# Mutating a minibinder against a RanBP2-type domain-containing protein

The target was a RanBP2-type domain-containing protein from Gammaproteobacteria.

Target sequence: MELVYTHENKMLVENAKNMLELAGIEPHMKNEFAQGAAGDLVPNETWPELWVLNEDFEKAQAVVKVLNEKMTGEDWTCASCHEANASTFEICWNCQTERVIK

Starting binder, 78 residues: SKKKVKKILKFLKKFYKQVEKYIKEFGGENVNEKIIQRIFSVAFDLLTENLDKEEKKEIRQEIQEFIKKLKKLLKELQ

Predicted starting complex, target first:
Amino acid sequence: MELVYTHENKMLVENAKNMLELAGIEPHMKNEFAQGAAGDLVPNETWPELWVLNEDFEKAQAVVKVLNEKMTGEDWTCASCHEANASTFEICWNCQTERVIK
Amino acid sequence: SKKKVKKILKFLKKFYKQVEKYIKEFGGENVNEKIIQRIFSVAFDLLTENLDKEEKKEIRQEIQEFIKKLKKLLKELQ
């Protein structure tokens, strides 16, 4: 098995897991409970990890690459309702006003 | 088609329930409005690439409702 995705935020790791499942890949999560263990000393932060079988690795890397590209980018502010929108929204998520890009 | 849209809405509801559970379980720690929006934006782009404008509009409306509910939940826990 090979490591394909890790992030300090477990919710992002779970999101990546869902995306791999949608692509027909079975992911395996490691360290899903390490950060929440009561009474543990944390000299090194342990992030949740997604691992896949070796035969799925290239396909899984392609999925993660697309995910990483879309999870970054500058937010924009809706001119109508002033809600912040992720860079991938072409229309405001809150009021459906089209993005104004200059 | 209707079947395709219903399947996509089912997956988006799964994402919504996972985020809701996470917020309730950890009191909104490590979750903010920006992360919530990006999760649904990425899911929208990947699931609707081949849908027409009316199908995308229906899905965007559902995403709007999910994001509103999750933002309300975050505020209640702060």

All structures and outcomes were computational predictions, not experimental measurements.

## R38->S

R38->S yielded a binder predicted to grip the target about as firmly as the starting design, which remained the running best. Serine kept helix 2 against target M71 but gave up arginine's salt bridge to D75 and hydrogen bonds to the target backbone. The contacts did not explain why this cost so little.

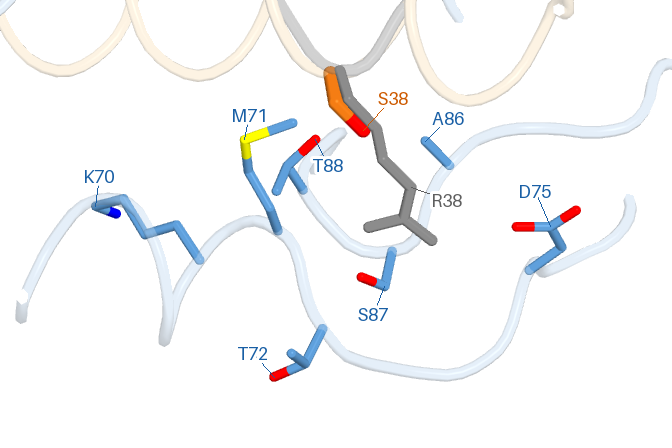
R38->S, with the old side chain gray, the new one orange, and target residues including M71 and D75 blue. Throughout, dashed lines are the polar contacts of just the one model drawn; a bond that most other predictions lack is treated as absent in the text.

## K21->R, S41->G

With K21->R and S41->G introduced, predicted affinity rose sharply, giving a new running best. Binder R21 only grazed target E14, while G41 replaced serine's hydrogen bond to target T88 with one from its backbone. Glycine may have let helix 2 sit closer, although neither mutation was tested alone.

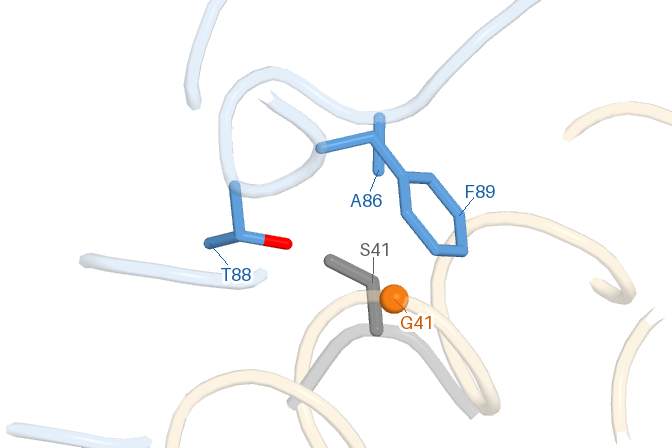
S41->G beside target A86, T88 and F89.

## K34->S, R38->K

Once K34->S and R38->K were made, the modelled binder bound about as before, and neither was kept. Binder S34 hydrogen-bonded to target D75. K38 preserved the salt bridge to that aspartate and bonded to the backbone of target M71 and G73, suggesting that lysine could stand in for arginine.

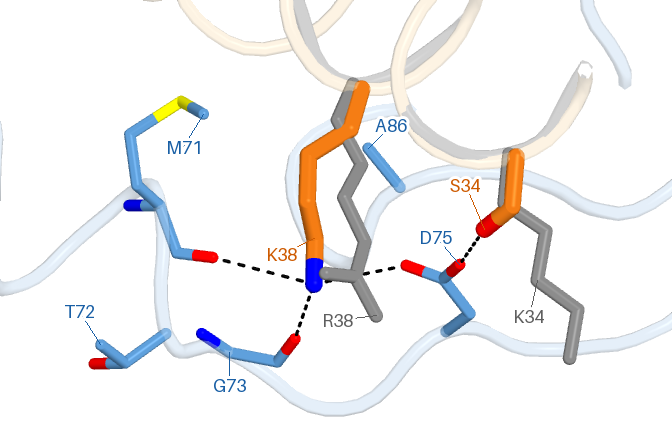
K34->S and R38->K near target M71, G73 and D75.

## F15->Q, R38->K

F15->Q with R38->K yielded a firmer predicted grip, and this mutant became the running best. On helix 1, Q15 traded phenylalanine's packing against target N18 and M19 for a hydrogen bond to target N15. Binder K38 repeated its contacts from the previous, neutral mutant, which pointed tentatively to the amide pairing as the source of the gain.

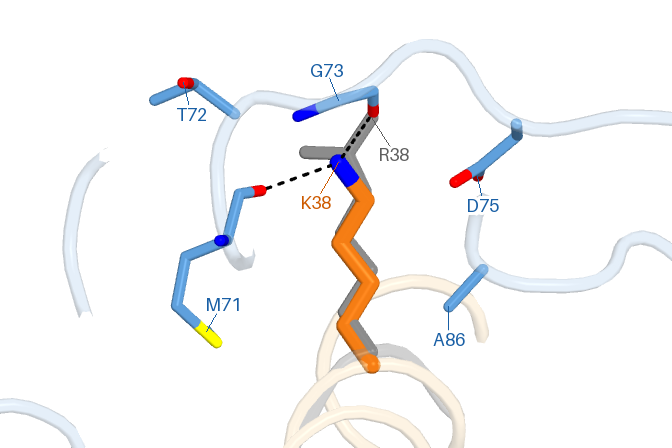
R38->K near target M71, G73 and D75.

## V42->L

With V42->L introduced, computed affinity fell, so valine stayed. Leucine retained contact with target K70 and M71 and also reached M19 and L67, but binder Q37 lost its hydrogen bond to target D75. The longer side chain may have nudged helix 2 out of its preferred position.

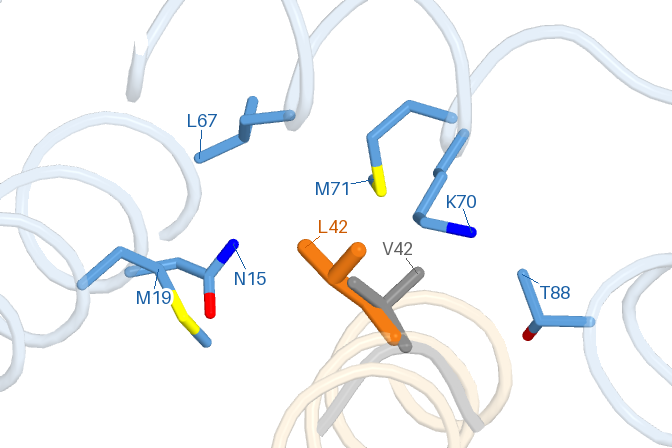
V42->L among target M19, L67, K70 and M71.

## F11->A, K38->I, I67->V, K71->Y

Once F11->A, K38->I, I67->V and K71->Y were in place, the binder was predicted to bind more loosely, and the set was dropped. Binder A11 lost target N18 and M19, while replacing the lysines removed salt bridges to target D75 and E83. Binder V67 and Y71 still touched target W93. Lost packing or lost charge pairing could have been responsible.

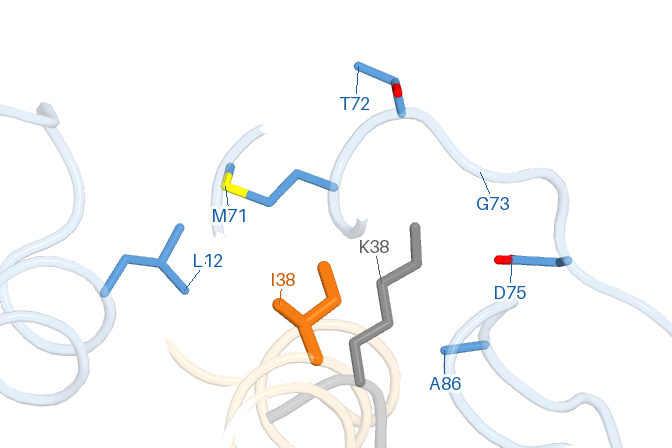
K38->I near target M71, G73 and D75.

## Q15->T, K34->Y, F40->V

Q15->T, K34->Y and F40->V yielded a binder expected to grip far less firmly than the running best, and were discarded. Binder Y34 hydrogen-bonded to target D75 and V40 rested against target F89, but T15 made no lasting contact. Threonine was perhaps too short to reach target N15, though its effect was not isolated.

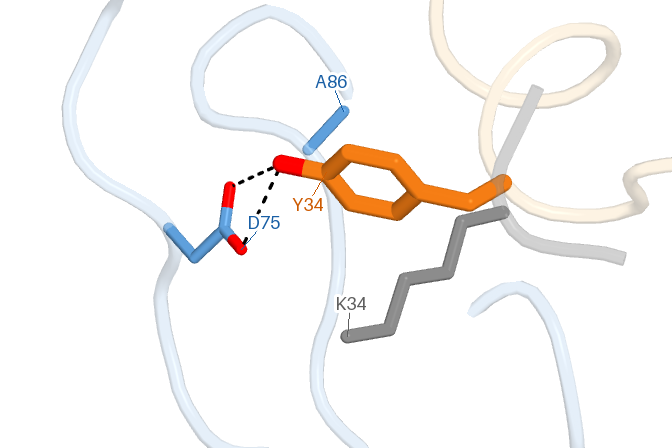
K34->Y beside target D75 and A86.

## D45->S

With D45->S introduced, predicted affinity held roughly steady, and aspartate was retained. On helix 2, serine replaced the salt bridge to target K70 with a hydrogen bond and still touched target T88. A neutral polar partner apparently served that lysine about as well.

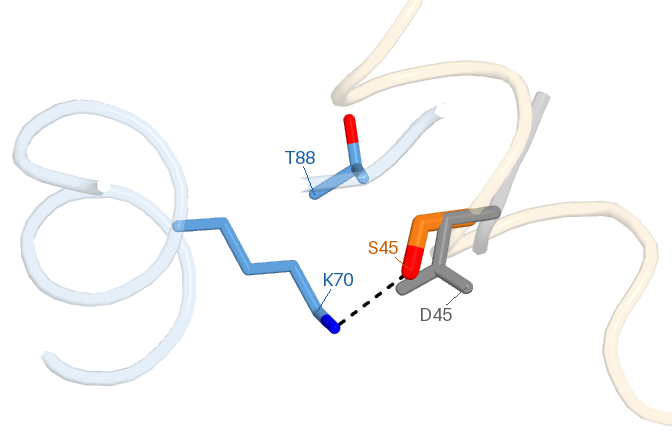
D45->S beside target K70 and T88.

## Y22->M

Once Y22->M was made, the modelled binder bound more tightly and became the running best. Tyrosine had leaned on target M11, whereas methionine lay against both K10 and M11. Its flexible, nonpolar chain probably fitted between helix 1 and the target better than the rigid ring.

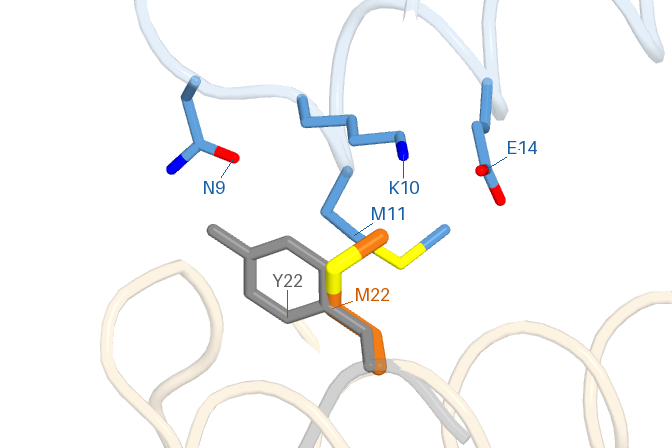
Y22->M against target K10 and M11.

## I67->L, K71->S

I67->L and K71->S yielded a much weaker predicted grip, leaving the running best unchanged. On helix 3, L67 still met target W93, but S71 lost both the salt bridge to target E83 and the packing against W93. Lysine's charged tip and long aliphatic stem plausibly suited that pair, although leucine's shape could also have hurt.

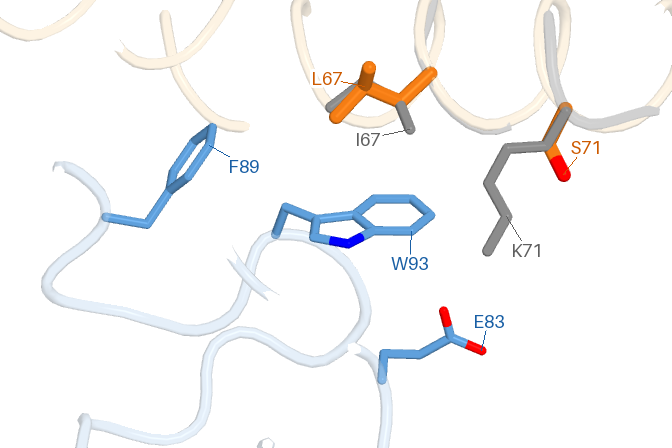
I67->L and K71->S near target E83, F89 and W93.

## K38->N, F40->Y, G41->F, Q64->L

With K38->N, F40->Y, G41->F and Q64->L introduced, computed affinity fell steeply, and none was carried forward. Binder N38 lost the salt bridge to target D75, Y40 made no stable contact, and L64 lost the hydrogen bond to target N94's backbone. Binder F41 and L64 both packed against target F89, but added hydrophobic bulk apparently could not replace the polar contacts.

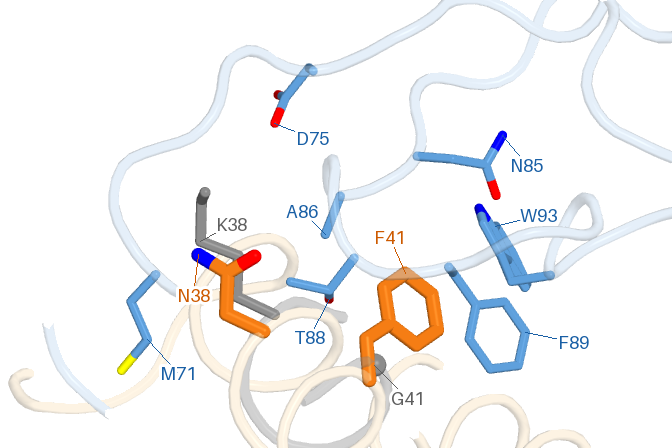
K38->N and G41->F near target M71, D75, T88 and F89.

## K14->Q, I35->W, I67->L

Once K14->Q, I35->W and I67->L were made, predicted binding was far looser, and the mutant was set aside. Binder Q14 lost the salt bridge to target E21, while W35 settled against target M11 and L12, and L67 reached target F89. Both mutants carrying I67->L had fared badly, but each also lost a salt bridge, leaving the cause unresolved.

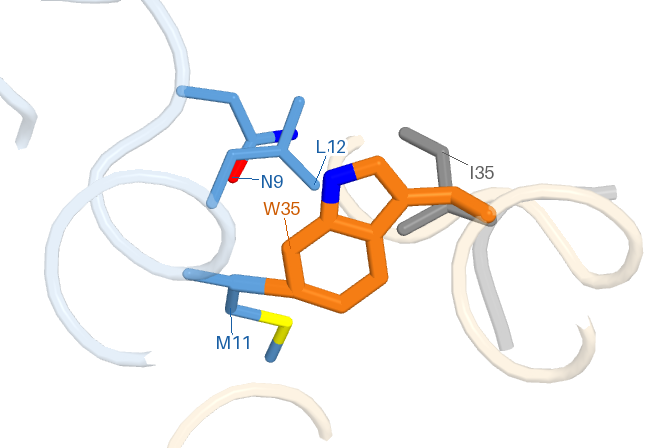
I35->W beside target N9, M11 and L12.

## N30->L, Q37->T, K68->L

N30->L, Q37->T and K68->L yielded a binder modelled to grip more firmly, the new running best. In the binder's loop, L30 kept its backbone hydrogen bond to target N9 and packed against target Q35. Binder T37 and L68 both touched target W93, whose ring may have favored less polar neighbors. The bond from binder Q37 to target D75 disappeared, so it seemed dispensable.

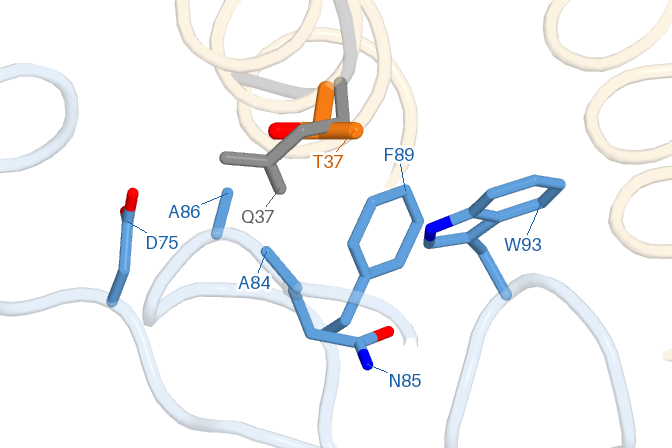
Q37->T near target D75, N85, A86 and W93.

## V19->I, E54->D

With V19->I and E54->D introduced, expected affinity stayed about level, and neither was kept. Binder I19 touched target M11 as valine had, and position 54 on helix 3 had no steady contact with either side chain. Both conservative changes seemed to be tolerated.

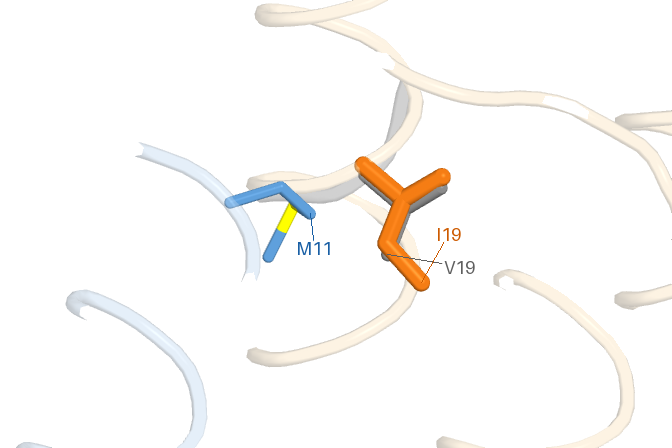
V19->I beside target M11.

## K38->E, G41->A, Q64->H, L68->M

Once K38->E, G41->A, Q64->H and L68->M were in place, the modelled binder bound more loosely, so the running best stood. Binder E38 lost lysine's contacts and put a negative charge near target D75, making repulsion a plausible cause. Binder A41 added contact with target F89, while H64 and M68 kept their predecessors' partners.

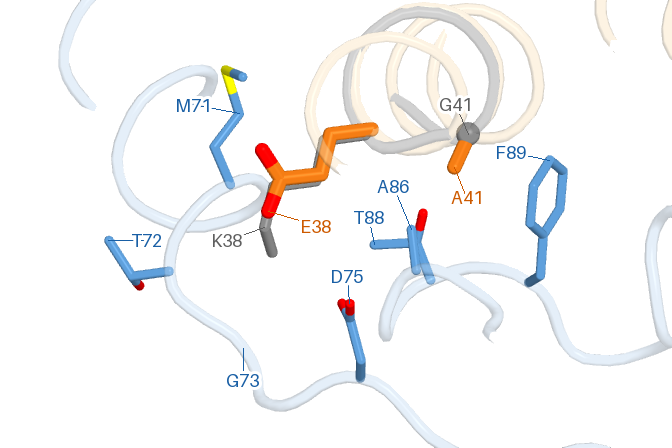
K38->E and G41->A near target D75, T88 and F89.

## Q18->T, E29->R, K57->Q, Q64->R

Q18->T, E29->R, K57->Q and Q64->R yielded a firmer predicted grip, and all were kept. Binder T18 held its hydrogen bond to target N18 and added packing against E14. New hydrogen bonds ran from binder R29 to the backbone of target A37 and A38, from Q57 to target Q96, and from R64 to target N94. This wider polar network may have helped, but no single mutation could be credited.

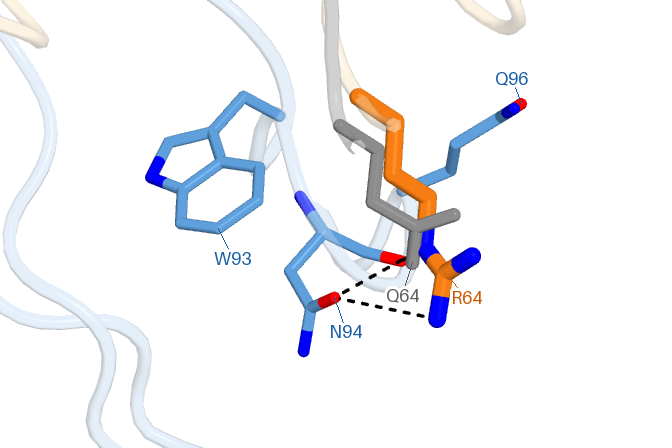
Q64->R near target W93, N94 and Q96.

## The resulting design

The last mutant was the overall best, predicted to bind far more tightly than the start. It carried F15->Q, Q18->T, K21->R, Y22->M, E29->R, N30->L, Q37->T, R38->K, S41->G, K57->Q, Q64->R and K68->L.

Final sequence: SKKKVKKILKFLKKQYKTVERMIKEFGGRLVNEKIITKIFGVAFDLLTENLDKEEKQEIRQEIREFILKLKKLLKELQ

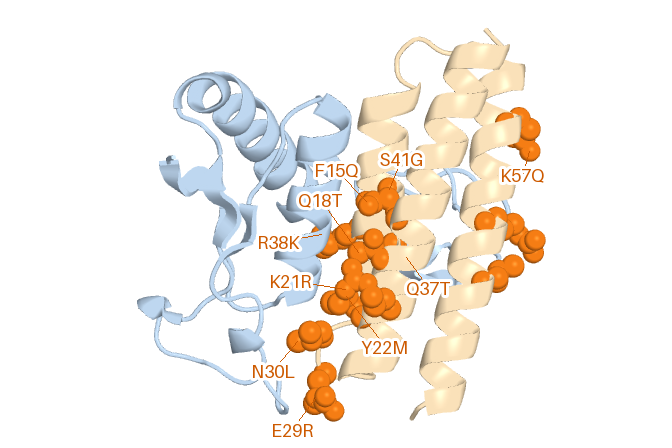
The whole final complex, with the target pale blue, the binder pale orange, and side chains differing from the start as orange spheres.

## What the predictions favored

The predictions favored well-fitted nonpolar side chains: binder M22 and valine or isoleucine at 19 against target M11, V42 against target K70 and M71, and I67 and L68 against target W93. Of these, only M22 and V42 were supported by single mutations.

Around that packing, the better designs paired binder K14, K38 and K71 with target E21, D75 and E83, respectively. They also placed glycine at 41 against target T88, and hydrogen-bonding side chains at binder positions 15, 18, 29, 57 and 64. Position 45 accepted aspartate or serine.

The clearest change to avoid was enlarging binder V42 to leucine. Combined mutants also argued against a bulky residue at 41, leucine at 67, removing K14 or K71, and an acid at 38, although serine there was tolerated in the starting design. Extra contacts alone did not reliably improve predicted binding.